A phenylalanine on a helix near the start of the target chain was the only aromatic residue of this site, which was otherwise made of aliphatic side chains, a few polar ones and exposed loop backbone. The target was hydroxymethylglutaryl-CoA reductase from an Anaerolineae bacterium, possibly a single domain of it, and the binder was a nanobody. All structures and outcomes here were computed predictions, and none was measured in an experiment.

Target sequence: MPKVPAFLLKKLYVKDSLRATDDGFSLTIKNTLAPGTITHVRAVVLDGQEIAVERIAIGRGENQRPAVRITPQTPFIFNLNEEAQVWVKGTRLTAGRHQLLVKVTTKEVGDLDIPVEDEYRE

Starting nanobody: QVQLVESGGGLVRTGGSLRLSCAASGSNIDIHVTKWYRQAPGLQREWIATIFYSGVKIYASSVEGRFTGSRENEETVYLYLNNLEPEDTAVYYCEVFVYDDPDTYWGQGTQVTVSS

Structure prediction before any mutation:
């Protein structure tokens, strides 16, 4: 059994937060469950296509942190009720419906695959 | 609409124990996450525990080892408060996430008072 059911993980995604950026796109996750310690970003999957971790950053507002630098020694602390952005570089969203998985590892509950489904409009 | 009632608060001596309950009423209630909070006089509301229906339990350091959450059934969850100290004096609240419901629900709180 998964330690955190998918329907709860779906609630973390902030609806209508898919945004174009200069070189890709971003989305927003809000931690509504419990304080968390992210020790790895394993992957982002966009419409079935895995995005290299080197093209991913996690941030709060304007502060981006390369996903490859998130390790158990230098984790991303994600407090309760905080919002964080996931930035994907080198890939632009087309208009329409998209499905993503944000795959992370946490100290508290292990691996989580956060599902995102939303409409993107140019 | 889901209605929540917290109960089980009261006055206890230092070292005592209480069992708080959070009971939901409504149609087809199935509580999947319970978050417990407390608010002491003059302080901000403090998160103290998140209890998942799967059995995963996460506690704030201030209460870990002394408090234990459990899910009794689909509609009722408990928080066991052990080895209480005067600093645990607060109004205790639950917030629940019900299966297949986009909203969360809060109770009105139950007072816990710990005397010296």
């Amino acid at each position: 059994m998964p330690k955190v059911p998918a329907f709860l993980l779906k609630k973390l995604y902030v609806k209508d937060s898919l945004r174009a950026t200069d070189d890709g796109f971003s989305l927003t996750i809000k931690n509504t469950l419990a304080p968390g310690t992210i020790t790895h970003v394993r992957a982002v999957v966009l419409d079935g296509q895995e995005i290299a971790v080197e093209r991913i950053a996690i941030g709060r507002g304007e502060n981006q942190r390369p996903a490859v630098r998130i390790t158990p020694q230098t984790p991303f602390i994600f407090n309760l009720n905080e919002e964080a952005q996931v930035w994907v570089k080198g890939t632009r969203l087309t208009a329409g419906r998209h499905q993503l998985l944000v795959k992370v590892t946490t100290k508290e509950v292990g691996d989580l695959d956060i599902p995102v489904e939303d409409e993107y409009r140019e | 609409q889901v209605q929540l009632v917290e109960s089980g608060g009261g006055l206890v001596r230092t070292g005592g124990s209480l069992r708080l309950s959070c009971a939901a009423s409504g149609s087809n209630i199935d509580i999947h996450v319970t978050k417990w909070y407390r608010q002491a006089p003059g302080l901000q509301r403090e998160w103290i525990a998140t209890i998942f229906y799967s059995g995963v339990k996460i506690y704030a350091s201030s209460v870990e080892g002394r408090f234990t959450g459990s899910r009794e059934n689909e509609e009722t969850v408990y928080l066991y408060l052990n080895n209480l100290e005067p600093e645990d004096t607060a109004v205790y609240y639950c917030e629940v996430f019900v299966y297949d419901d986009p909203d969360t629900y809060w109770g009105q709180g139950t007072q816990v008072t710990v005397s010296s």

Residues were numbered sequentially along each chain, without an antibody numbering scheme. At the start, the nanobody's CDR1 and CDR3 met the target helix at Phe7, Leu8 and Lys11. CDR2 lay against target residues Lys3 to Pro5 and, with CDR1 and the framework, covered the loop from Thr32 to Pro35. Each step made one swap in the parent sequence, meaning the best design up to that point.

## Step 1: D101Y

D101Y, in CDR3, underperformed the parent sequence in silico. The backbone of Asp101 had accepted a hydrogen bond from the target's Lys11, whereas tyrosine found no lasting contact. An acidic side chain may have helped hold the loop near that lysine.

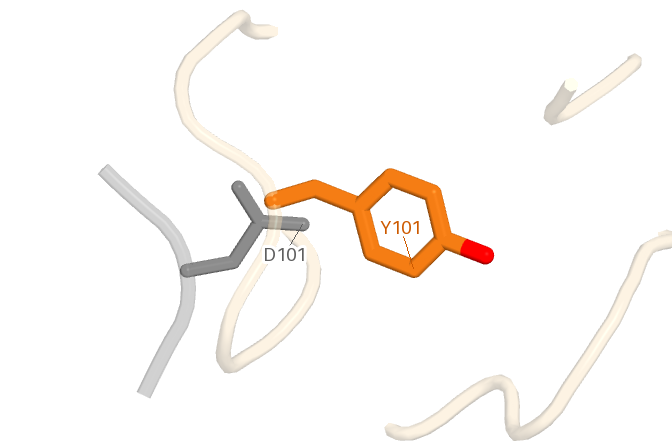
The D101Y swap, with the old side chain in gray and the new in orange; target residues, blue in close-ups, were too distant to draw here. Each close-up shows one of several predicted models, with close polar atoms joined by dashes; a bond that most other predictions lack is treated as absent in the text.

## Step 2: V98L

The CDR3 swap V98L came out about level with the parent sequence and was not kept. Valine and leucine alike only grazed the target's Phe7, so the extra carbon apparently had little to act on.

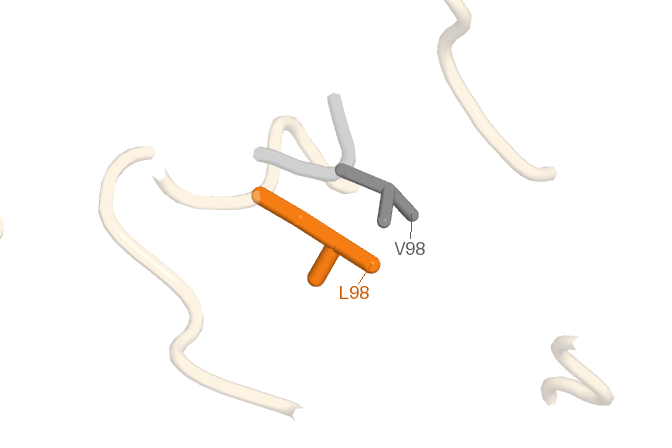
The V98L swap, with no target residue near enough to show.

## Step 3: F52S

With F52S in CDR2, the design underperformed by a wide margin in silico. Phe52 had rested against the target's Val4 and Leu33. The serine variant could not be placed reliably on the target, so its contacts were unknown, but a small polar group probably left that hydrophobic patch uncovered.

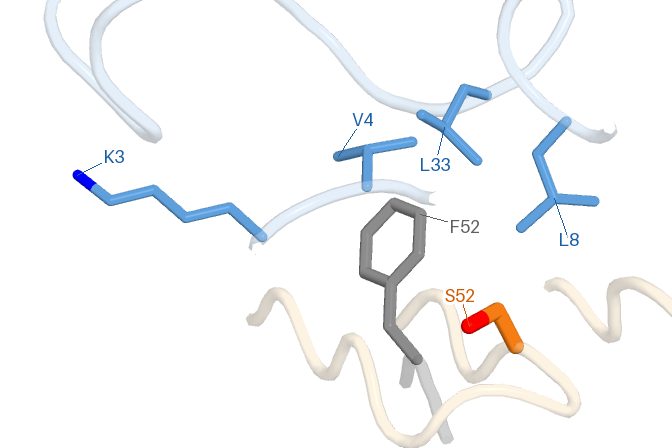
F52S beside target residues Lys3, Val4, Leu8 and Leu33.

## Step 4: Y53K

Y53K, also in CDR2, outperformed the parent sequence in silico and was carried forward. Tyr53 had leaned on the target's Pro5, while lysine made no persistent contact. The ring was evidently dispensable, but the contacts did not explain the gain.

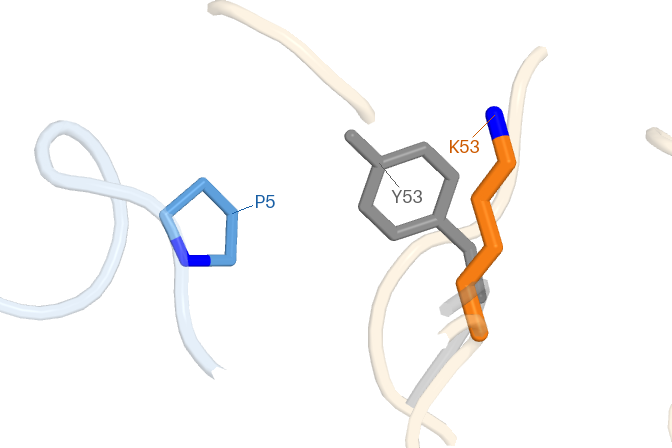
Y53K beside the target's Pro5.

## Step 5: T104N

T104N, in CDR3, roughly matched the new parent sequence and was set aside. Threonine had no stable contact with the target, and asparagine merely brushed its Lys11, as suited a position at the rim of the interface.

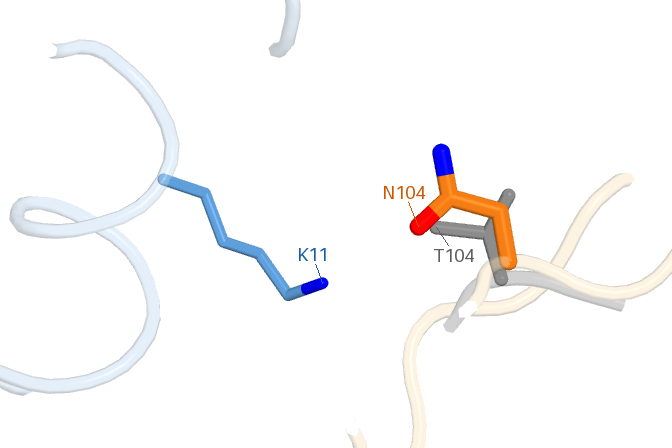
T104N beside the target's Lys11.

## Step 6: T50I

The CDR2 swap T50I underperformed heavily in silico. Thr50 had hydrogen-bonded to the backbone of the target's Leu33 while touching Ala34. Isoleucine kept the Ala34 contact but had no hydroxyl for the bond, the likely cause of the decline. The binder's Lys35 picked up a bond to that backbone, yet lost its packing against target residues Leu33 and Leu80, and the binder's Ile58 left Ala34.

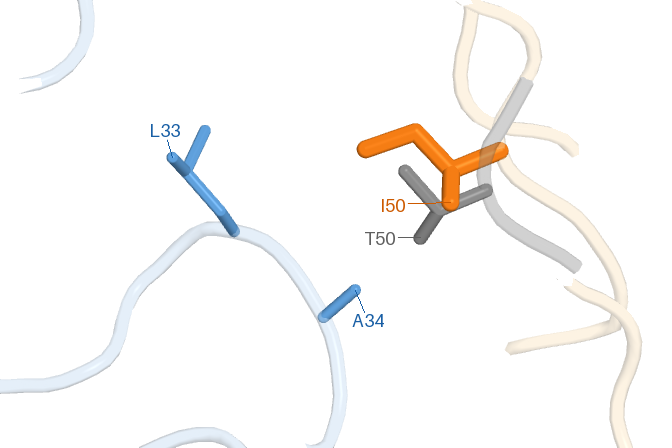
T50I with target residues Leu33 and Ala34.

## Step 7: K35L

In CDR1, K35L greatly underperformed the parent sequence in silico. Lys35 had lain along the target's Leu33 and Leu80 and donated a hydrogen bond to the Thr32 backbone. Leucine preserved only the packing, which suggested that the amine mattered. Elsewhere in the binder, Tyr37 reached the target's Leu80 and Ile58 lost Ala34.

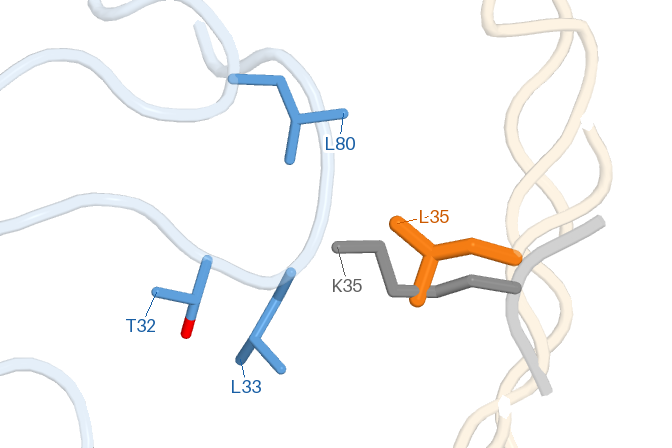
K35L with target residues Thr32, Leu33 and Leu80.

## Step 8: K35Q

K35Q put a polar residue at the same position and also underperformed sharply in silico. No dependable arrangement of the complex emerged. Glutamine can donate hydrogen bonds but is shorter than lysine and neutral, so both swaps together suggested that bonding to the target's Thr32 needed lysine's reach, its charge or both.

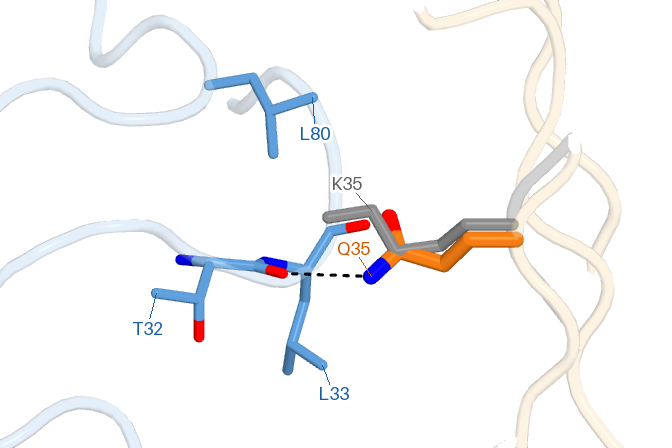
K35Q with target residues Thr32, Leu33 and Leu80.

## Step 9: H32M

The design carrying H32M in CDR1 underperformed in silico. His32 had sat against the target's Phe7, and methionine touched both Phe7 and Leu8. Wider contact brought no benefit, perhaps because a flat ring suited the phenylalanine better than a flexible chain did.

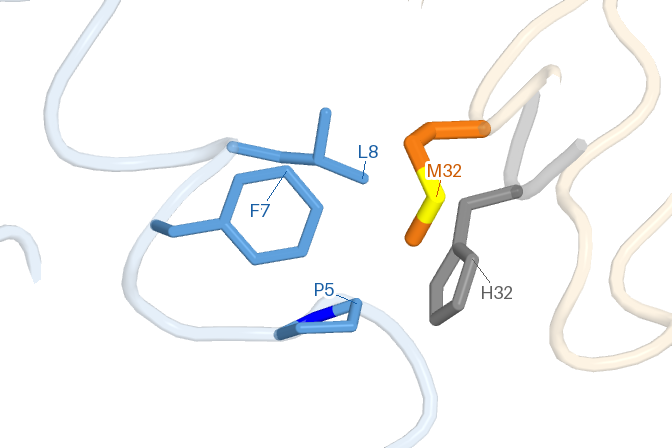
H32M near target residues Pro5, Phe7 and Leu8.

## Step 10: V56Y

V56Y, in CDR2, underperformed severely in silico. Val56 had nestled against the target's Lys3 and Val109. Tyrosine kept Val109, traded Lys3 for Pro2 and hydrogen-bonded to the Glu108 backbone. However, the binder's Ser54 lost both its bond and its packing with Lys3, and Ile58 lost the target's Ala34. The large ring seemed to make its contacts at its neighbours' expense.

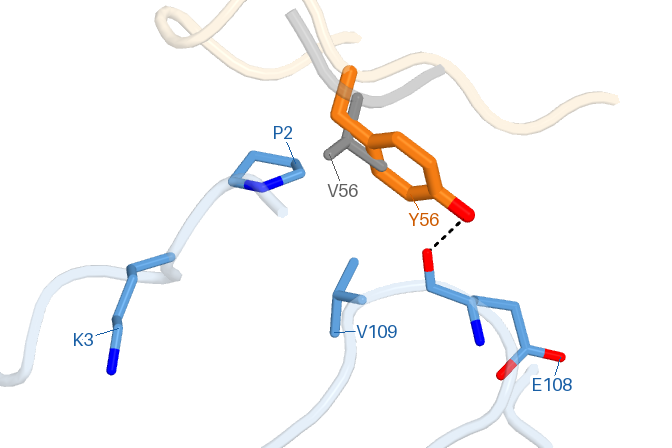
V56Y among target residues Pro2, Lys3, Glu108 and Val109.

## Step 11: F52M

The CDR2 swap F52M outperformed in silico and joined Y53K in the parent sequence. Methionine covered the target's Val4 and Leu33, as phenylalanine had. Around it, binder residues Tyr37 and Phe97 gained packing against Leu80 and Phe7 respectively, while the binder's Lys35, Ser54 and Ile58 lost theirs against Leu80, Lys3 and Glu108. A slimmer, flexible hydrophobic chain may have filled the patch while letting the surfaces settle together better.

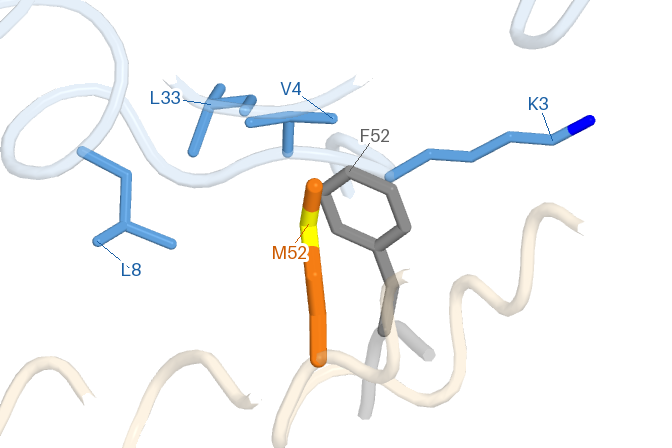
F52M beside target residues Lys3, Val4, Leu8 and Leu33.

## Step 12: F97A

F97A, in CDR3, underperformed the updated parent sequence in silico. Phe97 had spanned Phe7, Leu8 and Lys11 on the target helix, whereas alanine scarcely reached Lys11. The binder's Tyr37 also parted from the target's Leu80. A backbone bond from the binder's Asp101 to Lys11, absent from this parent, returned but apparently could not replace the ring's hydrophobic cover.

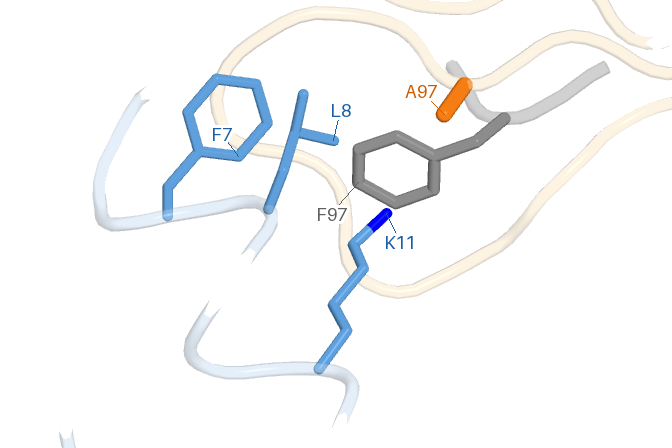
F97A facing target residues Phe7, Leu8 and Lys11.

## Step 13: H32N

With H32N in CDR1, the nanobody underperformed in silico. Asparagine still touched the target's Phe7, and the binder's Asp101 regained its backbone bond to Lys11, so the contacts offered no clear cause. Like methionine earlier, asparagine lacked a ring, which fitted a preference for aromatic packing here.

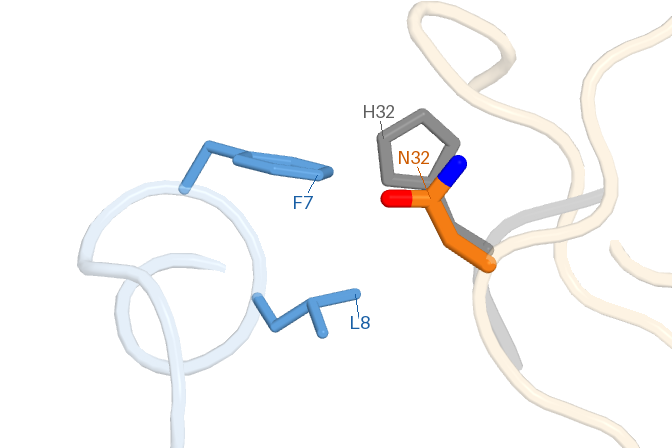
H32N near target residues Phe7 and Leu8.

## Step 14: M52W

M52W enlarged this CDR2 side chain and underperformed the parent sequence by a long way in silico. Tryptophan retained the target's Val4 and Leu33 and added Val109. Binder residues Val33, Tyr37 and Phe97 lost their respective contacts with the target's Leu33, Leu80 and Phe7, although Phe97 gained Leu33 and Ile58 gained Glu108. Taken with serine, phenylalanine and methionine, this suggested a hydrophobic space with limited room.

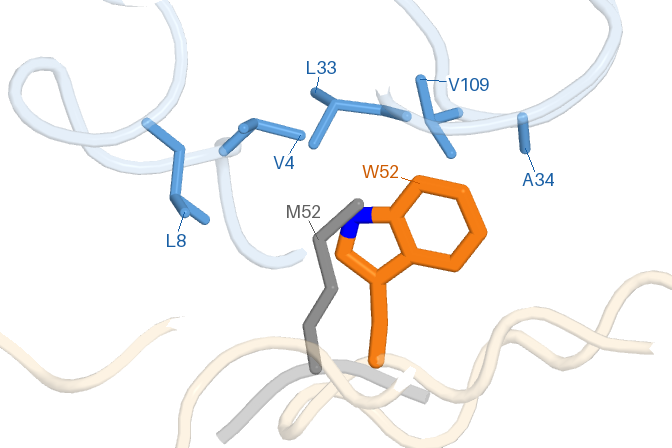
M52W among target residues Val4, Leu8, Leu33, Ala34 and Val109.

## Step 15: Y99K

In CDR3, Y99K underperformed in silico. Tyr99 had pressed against the target's Phe7, but lysine held no steady contact, and the binder's Phe97 shifted from Phe7 to the target's Leu33. Stripping aromatic partners from Phe7 was the probable cost.

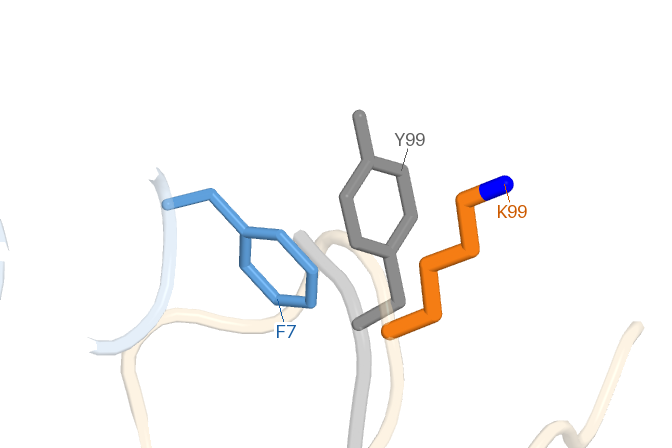
Y99K beside the target's Phe7.

## Step 16: T50F

The CDR2 swap T50F underperformed drastically in silico. Phenylalanine touched the target's Leu33 and Ala34 but lacked threonine's bond to the Leu33 backbone. Binder residues Val33 and Met52 lost contact with that leucine, and Tyr37 with Leu80. New contacts from the binder's Lys35 and Phe97 to Leu33, and from Asp101 to Lys11, did not compensate. As with isoleucine, added bulk seemed a poor exchange for the hydroxyl.

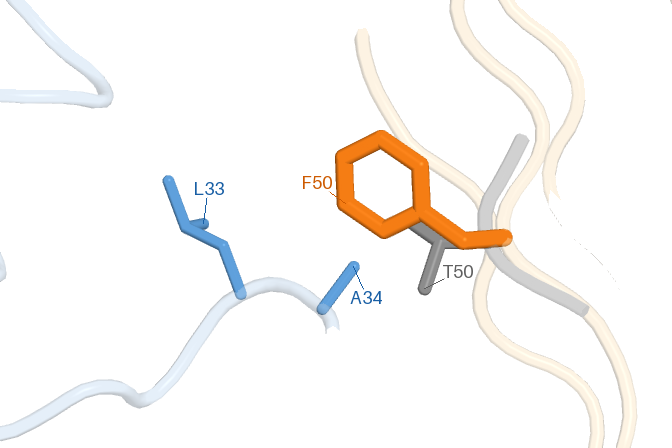
T50F with target residues Leu33 and Ala34.

## The resulting design

The best design carried Y53K and F52M. It far outperformed the starting nanobody in silico, though confidence in its predicted interface was only moderate.

Final nanobody: QVQLVESGGGLVRTGGSLRLSCAASGSNIDIHVTKWYRQAPGLQREWIATIMKSGVKIYASSVEGRFTGSRENEETVYLYLNNLEPEDTAVYYCEVFVYDDPDTYWGQGTQVTVSS

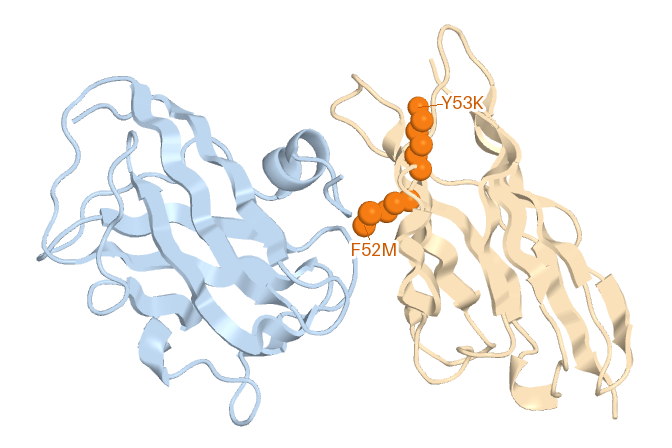
The whole final complex, with the target in pale blue, the binder in pale orange and the swapped side chains, Met52 and Lys53, as orange spheres.

## What the predictions favored

Along the target loop, the predictions favored hydrogen bonds to the backbone, from the binder's long, charged Lys35 to Thr32 and from its small Thr50 to Leu33. Every replacement tried at these positions cost heavily. Over the target's Val4 and Leu33, they favored a medium, flexible hydrophobic residue at binder position 52, with methionine ahead of phenylalanine, and serine and tryptophan far behind. Compact valine at binder position 56 did much better than tyrosine, possibly by sparing the bond from Ser54 to the target's Lys3.

Around the target's Phe7, the predictions favored rings, supplied by the binder's His32, Phe97 and Tyr99. At the binder's periphery, they preferred lysine at 53 and aspartate at 101 over tyrosine, and were indifferent to the swaps tried at 98 and 104. The changes to avoid were removing side chains that bonded to the target backbone, taking rings away from Phe7, and crowding positions 50, 52 or 56 with bulk, even when that bulk made new contacts.